Interviewer: How does a small helical binder grip a site made mostly of loops, where aromatic rings lie among acidic side chains? The target is a bacterial DUF7689 domain-containing protein.

Target: MVLIIPEFPNTTIDPFVITSPQTSSYNCIAWAFGDNTKWYWPDPDEMYFWPENIPRTIEVNSFIELYKLKGYEVCISTSLEIGNEKIAIFLGNDGLPTHAARQLENGLWTSKLGCEYDIQHSIYSMNNSVYGNASVFMSRSL

Starting minibinder: QVINLSGAIGFGPYQRIYQKLYEKLKKSKNGEEKIKELRKAMKALQKNGDVERFEEVVKRLSQ

In silico complex, binder last:
Amino acid sequence: MVLIIPEFPNTTIDPFVITSPQTSSYNCIAWAFGDNTKWYWPDPDEMYFWPENIPRTIEVNSFIELYKLKGYEVCISTSLEIGNEKIAIFLGNDGLPTHAARQLENGLWTSKLGCEYDIQHSIYSMNNSVYGNASVFMSRSL
Amino acid sequence: QVINLSGAIGFGPYQRIYQKLYEKLKKSKNGEEKIKELRKAMKALQKNGDVERFEEVVKRLSQ
Repeated sequence: MVLIIPEFPNTTIDPFVITSPQTSSYNCIAWAFGDNTKWYWPDPDEMYFWPENIPRTIEVNSFIELYKLKGYEVCISTSLEIGNEKIAIFLGNDGLPTHAARQLENGLWTSKLGCEYDIQHSIYSMNNSVYGNASVFMSRSL
Repeated sequence: QVINLSGAIGFGPYQRIYQKLYEKLKKSKNGEEKIKELRKAMKALQKNGDVERFEEVVKRLSQ
């Protein structure tokens, strides 16, 4: 029997793997940043954590500035490059950020499913989903 | 493995719904108490994946 997850239609063909216990301690943005202790979100009503001195707006540039703090720069190539690691930022159909994933050494990706699990997955697996599509990629040297 | 996913996996989209309603309520008469309720529902969604509660609250507060 094939597991059908309507929120992630591509997982029928290309499933993800759960890699953590369930936890609500952090979200996908924090997980990609390397922080498993907080929910990061640049909401103007400051319900969630966002570092000082970068824009606090729910716009792609604010997320780019966040990951620049960790040494990432916007890049064009999505493929695994030896000696580098990448971040993918997902945008909904309205162009607003929804999700982030961090590349692993094996070329697959990890991200956090809200209050649920860390997962290991391909970009394809999470595209065309409730998160929209991976649209901005950033890279840094290991 | 069978995965039991909550609706909280769509946090970003729900945060957008929250923000739109928050901005509307911020401008409304007696909006402060409604915002408190909305915040509680958003936190429950974040912590427990309680999508049903969040959607019910949004529907009621949107009038």

Designer: It has to cover the greasy surfaces while giving nearby charges polar partners. Every structure and binding change here is a computed prediction, not an observation.

Interviewer: In the binder's first helix, Gly12 grazes target Trp41 and Thr98, and Pro13 rests on that threonine. Does Gly12Pro+Pro13Gln help or hurt?

Designer: It improves predicted binding and becomes the running best. Pro12 packs against both target residues, and Gln13 hydrogen-bonds to the backbone of target Val130. Shifting the proline plausibly fills space that glycine leaves empty, though either mutation could be responsible.

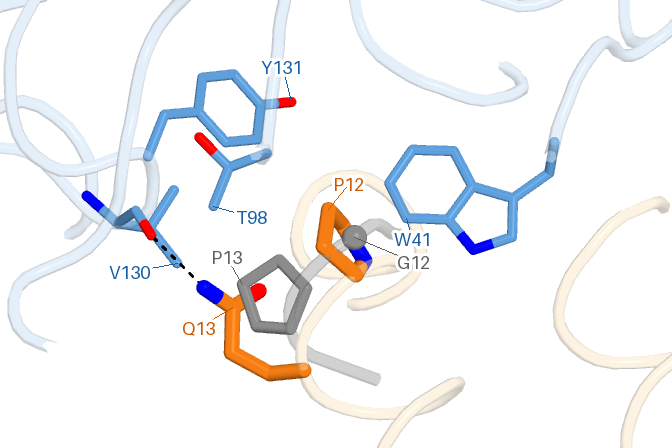
Gly12Pro+Pro13Gln beside target Trp41, Thr98 and Val130, with old side chains gray, new ones orange and target residues blue. Dashes in these pictures mark polar contacts in a single prediction; some don't hold up in repeat predictions, and the text doesn't count them.

Interviewer: Binder Gly10 barely reaches target Val130, while second-helix Lys47 brushes target Ser24 and Cys115. How does Gly10Leu+Lys47Glu compare with the running best?

Designer: It is predicted to bind better, so both stay. Leu10 settles against the valine, while Glu47 remains peripheral. Added hydrophobic contact is a likely reason, but the pair isn't separated.

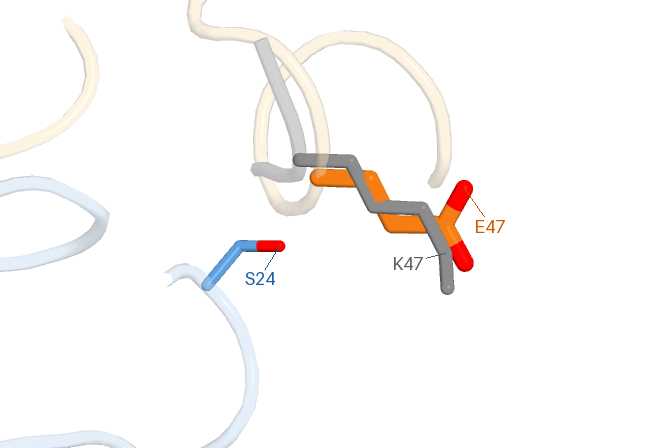
Lys47Glu near target Ser24.

Interviewer: Binder Ile3, in a loop, touches target Leu3, Ile4 and Ile5. Ser6 makes a backbone hydrogen bond with target Glu116, and Tyr22 lies against target Asp45. Does Ile3Ser+Ser6Arg+Tyr22Leu hold on any differently?

Designer: Yes, it holds better in the model, and all three carry forward. Ser3 loses steady contact, Leu22 still meets the aspartate, and Arg6 forms a salt bridge with target Glu7. That charge pairing may outweigh the lost loop contacts.

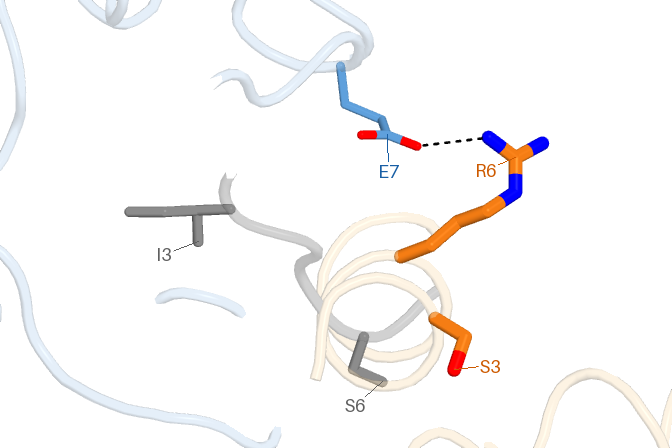
Ile3Ser+Ser6Arg near target Glu7, with the old binder laid onto the new pose.

Interviewer: Binder Phe11 sits against target Trp39, Trp41 and Tyr48, and Glu47 skims target Gln22, Ser24 and Cys115. What consequence does Phe11Trp+Glu47Arg have?

Designer: Predicted binding is essentially unchanged, so neither is kept. Trp11 meets the same rings, and Arg47 stays marginal. The larger ring seems to fit without a clear advantage.

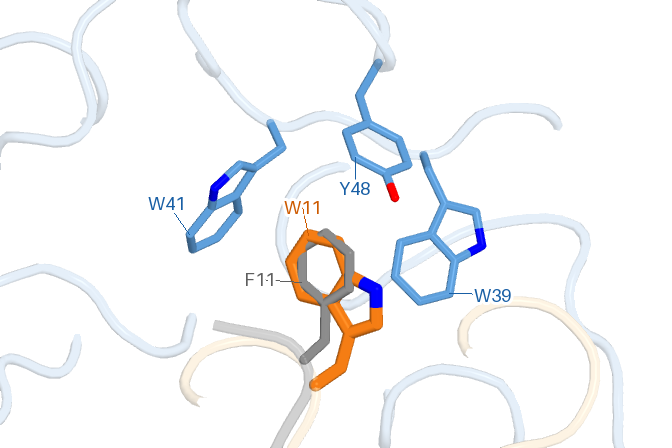
Phe11Trp among target Trp39, Trp41 and Tyr48.

Interviewer: Binder Gln15 packs and hydrogen-bonds with target Trp41, while Glu23 and Lys29 have no steady partners. Is binding preserved in Gln15Ala+Glu23Leu+Lys29Glu?

Designer: Preserved and improved, by prediction, making this the running best. Ala15 keeps the packing, and Leu23 and Glu29 make no lasting contact. Elsewhere, binder Ser3 hydrogen-bonds to target Glu116, and binder Lys26 pairs with target Asp45. Alanine may also steady the helix, but no single cause stands out.

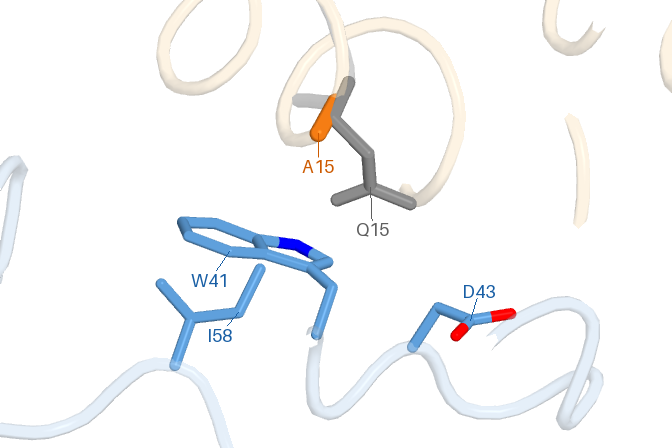
Gln15Ala with target Trp41, Asp43 and Ile58.

Interviewer: Binder Arg16 forms a salt bridge with target Asp94 and leans on target Leu96, while Leu22 touches target Asp45. What happens with Arg16Gln+Leu22Ala?

Designer: Predicted binding decreases, and the mutant is dropped. Gln16 still reaches the leucine but has no charge for the salt bridge, and Ala22 hardly reaches its aspartate. Either loss could matter.

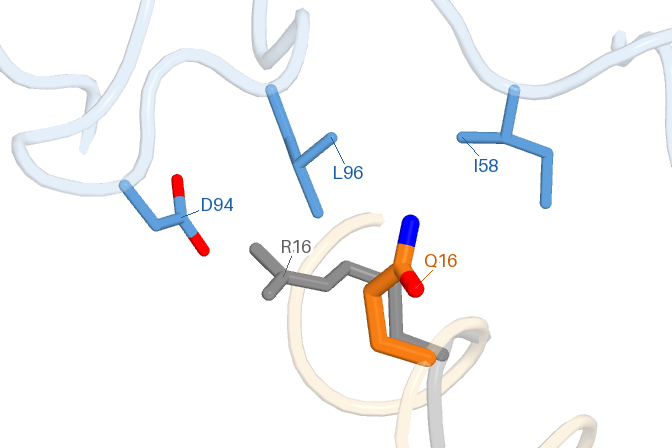
Arg16Gln near target Asp94 and Leu96.

Interviewer: Binder Ser3 bonds to target Glu116, second-helix Arg39 pairs with target Asp45 and packs against Met47, and binder Glu47 remains at the rim. Is Ser3Lys+Arg39Ser+Glu47Leu an improvement or a liability?

Designer: A large predicted liability, so it is discarded. Lys3 and Ser39 have no steady partners, and Leu47 only grazes the target. Serine lacks arginine's reach and charge, which probably contributes.

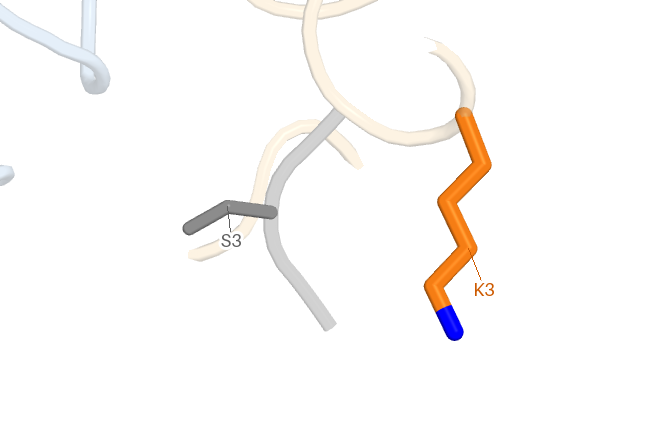
Ser3Lys with the old binder laid onto the new pose and no target residue close enough to draw.

Interviewer: Binder Gln19 rests on target Pro44, and Lys43 brushes target Tyr48. Binder Gln46 packs against target Trp39 and Tyr48 and hydrogen-bonds to the Ser24 backbone. How does Gln19His+Lys43Arg+Gln46Met compare?

Designer: It is predicted to bind far worse than the running best, and the model cannot place it confidently. Methionine cannot replace glutamine's amide hydrogen bond, but that explanation is only a guess.

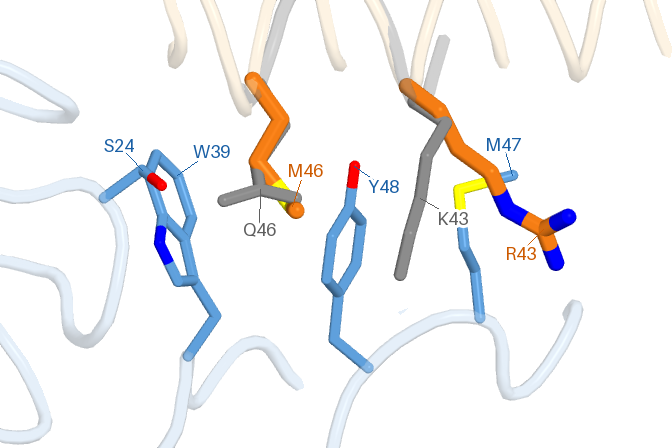
Gln46Met+Lys43Arg near target Ser24, Trp39, Met47 and Tyr48.

Interviewer: With binder Phe11 on the aromatic cluster and Arg39 on target Asp45 and Met47, does Phe11Thr+Arg39Ser change the hold?

Designer: Yes, the predicted hold is much weaker, with no reliable pose. Threonine presumably covers too little of the rings, although Arg39Ser also appears in the earlier poor mutant and may share the blame.

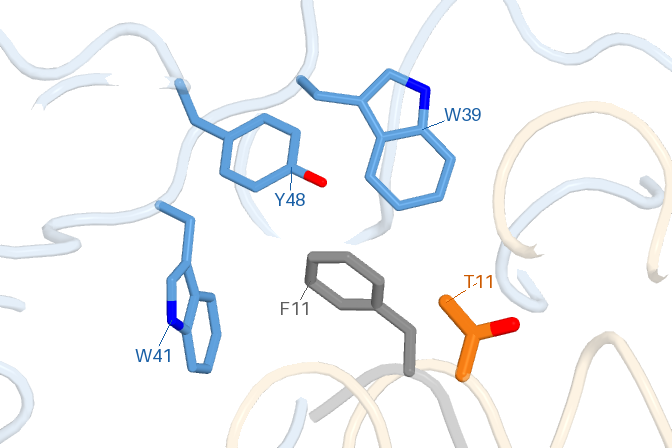
Phe11Thr among target Trp39, Trp41 and Tyr48.

Interviewer: Binder Met42 packs against target Met47, Arg16 pairs with target Asp94, and Phe11 meets its rings. What follows from Phe11Leu+Arg16Lys+Met42Tyr?

Designer: Predicted binding becomes far weaker, and the placement is uncertain. Leucine keeps the grease and lysine the charge, so perhaps shape matters too. The bulkier Tyr42 could equally be at fault.

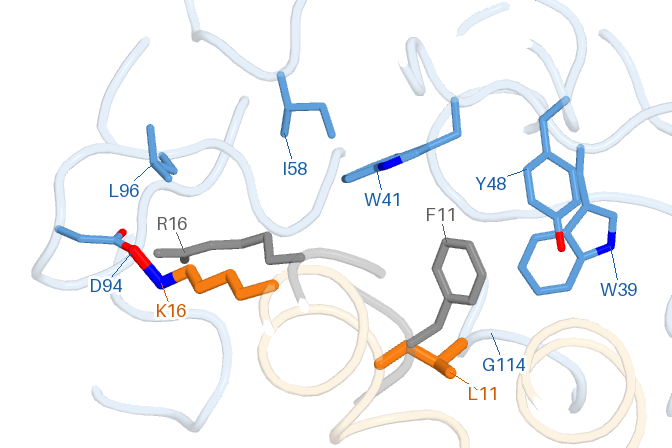
Phe11Leu+Arg16Lys near target Trp39, Trp41, Tyr48, Asp94 and Leu96.

Interviewer: Binder Ala8 lies against target Glu116, Gln19 against target Pro44, and Arg39 against target Asp45 and Met47. Does binding survive Ala8Ile+Gln19Leu+Arg39Glu?

Designer: No, the prediction falls sharply, without a trustworthy structure. Glu39 would put a negative charge beside the aspartate, and isoleucine might crowd alanine's space.

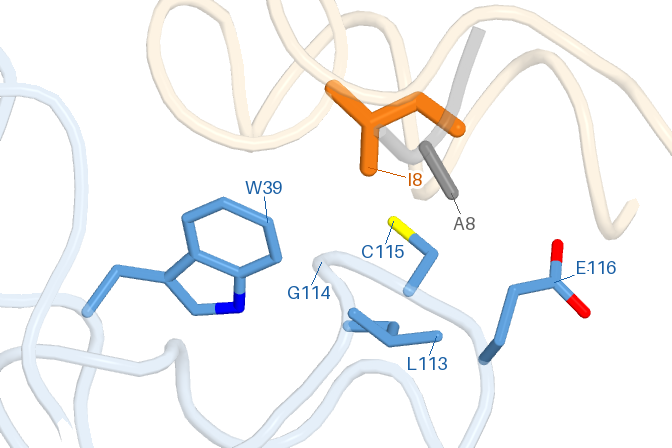
Ala8Ile near target Leu113, Gly114, Cys115 and Glu116.

Interviewer: Take binder Ala8 and Gln19 again, touching target Glu116 and Pro44. What happens with Ala8Pro+Gln19Leu?

Designer: Predicted binding drops steeply, so the running best stands. Pro8 packs against target Gly114 and Cys115, and Leu19 keeps its proline contact. However, binder Arg6 loses its salt bridge and Ser3 its hydrogen bond. Proline may distort the helix start, though Gln19Leu is common to this mutant and the previous one.

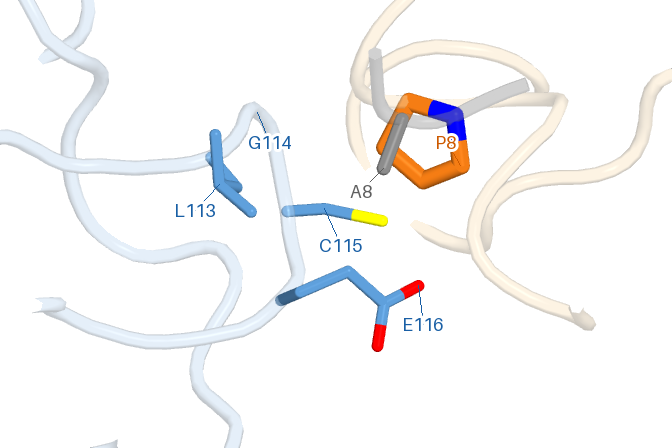
Ala8Pro near target Gly114, Cys115 and Glu116.

Interviewer: Binder Leu10 covers target Val130, next to Phe11 on the aromatic cluster. Does Leu10Ile+Phe11Tyr help or hurt?

Designer: It hurts predicted binding badly, leaving no convincing pose. Tyrosine's hydroxyl might be buried without a partner, or isoleucine's branching near the backbone might suit the helix poorly. Chemical resemblance guarantees little.

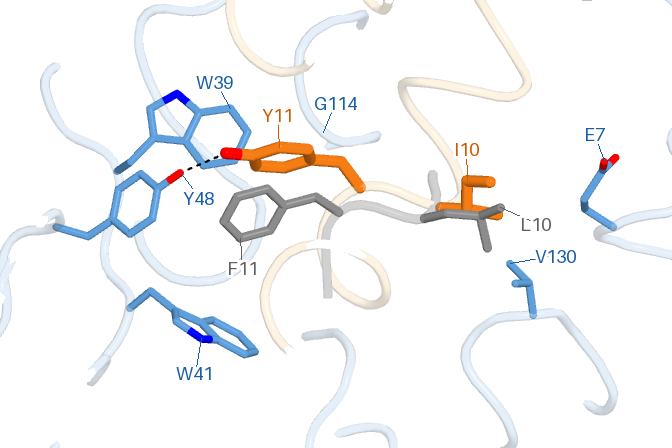
Phe11Tyr+Leu10Ile near target Trp39, Trp41, Tyr48 and Val130.

Interviewer: Binder Glu29 sits in a loop without a steady target contact, while Phe11 meets the target's rings. How does Phe11Trp+Glu29Lys compare?

Designer: It binds worse in the model and isn't kept. Trp11 retains the aromatic contacts and Lys29 finds no partner, but binder Pro12 leaves target Trp41, and binder Ser3 and Gln46 lose hydrogen bonds. Tryptophan's earlier mutant comes out even, so the ring alone isn't clearly responsible.

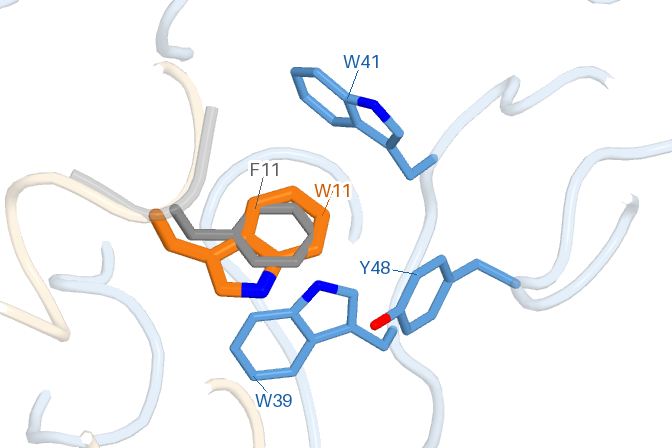
Phe11Trp against target Trp39, Trp41 and Tyr48.

Interviewer: Binder Ile9 packs against target Glu7, Phe8 and Tyr131, with a backbone hydrogen bond to that tyrosine. Arg6 pairs with the glutamate, and Phe11 meets the cluster. Does Arg6His+Ile9Val+Phe11Met hold differently?

Designer: Yes, it is expected to lose much of its hold, and its position is unresolved. Mostly neutral histidine, shorter valine and ringless methionine could each weaken an anchor.

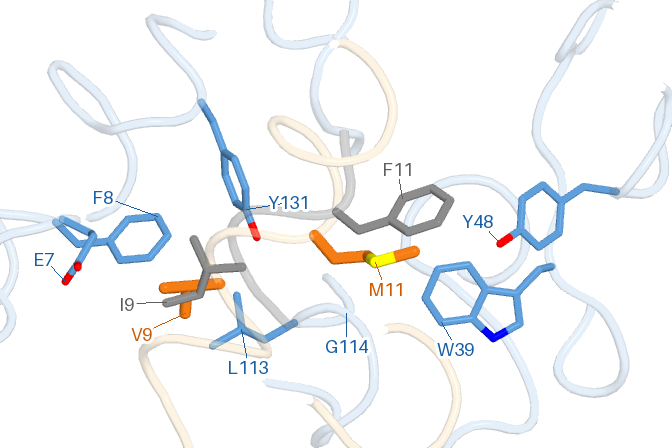
Ile9Val+Phe11Met near target Phe8, Trp39, Tyr48 and Tyr131.

Interviewer: Binder Leu22 touches target Asp45, while third-helix Val51 has no steady contact. What does Leu22Tyr+Val51Ala do?

Designer: Predicted binding becomes stronger, and both are kept. Tyr22 packs against target Pro44 and Asp45 and hydrogen-bonds to the aspartate, while Ala51 makes no lasting contact. A hydroxyl-bearing ring plausibly suits this polar edge. It also restores the starting residue, so the earlier gain with Tyr22Leu may come from its companion mutations.

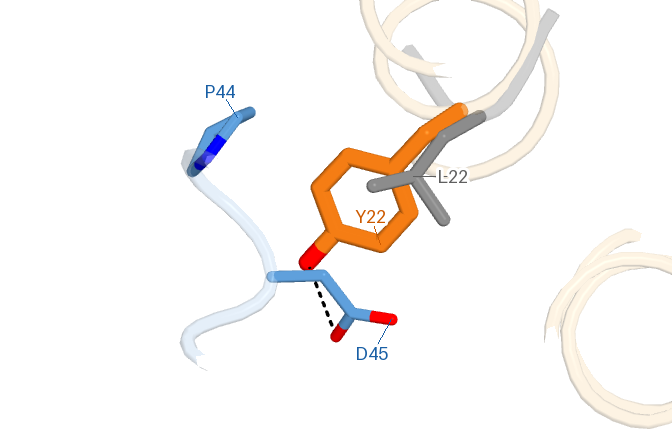
Leu22Tyr beside target Pro44 and Asp45.

Interviewer: Which design is best overall?

Designer: That one, which has a confidently modelled interface and is predicted to bind far better than the start.

Final minibinder: QVSNLRGAILFPQYARIYQKLYLKLKKSENGEEKIKELRKAMKALQENGDAERFEEVVKRLSQ

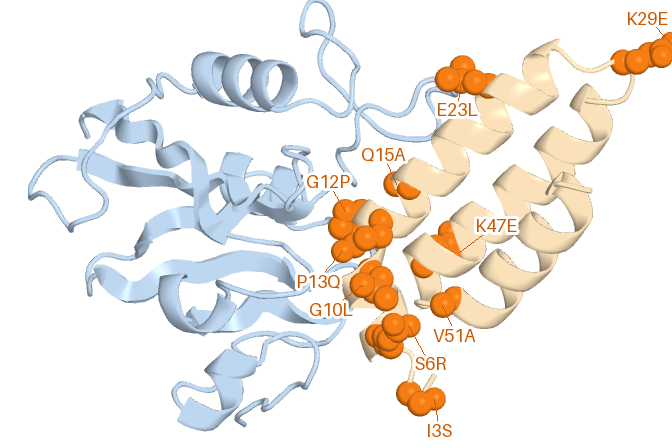
The final complex, with the target pale blue, the binder pale orange and side chains that differ from the start as orange spheres.

Interviewer: What does this target want from a binder?

Designer: The predictions favor a hydrophobic first-helix core: Phe11 against target Trp39, Trp41 and Tyr48, Ile9 against target Phe8 and Tyr131, and Leu10 against target Val130. Compact Pro12 and Ala15 fit beside the target's Trp41, and binder Ala8 stays small.

Around that core, they favor binder Arg6, Arg16 and Arg39 facing target Glu7, Asp94 and Asp45 respectively. Binder Tyr18 and Tyr22 also hydrogen-bond to that last aspartate, while Gln13 and Gln46 bond to the target backbone. Binder Gln19 and Met42 cover target Pro44 and Met47.

They disfavor mutants that remove those arginines, replace binder Gln19, put isoleucine or proline at position 8, or give position 11 a nonaromatic side chain or tyrosine. Tryptophan there brings no predicted gain. Because the mutations come in groups, each preference remains an inference.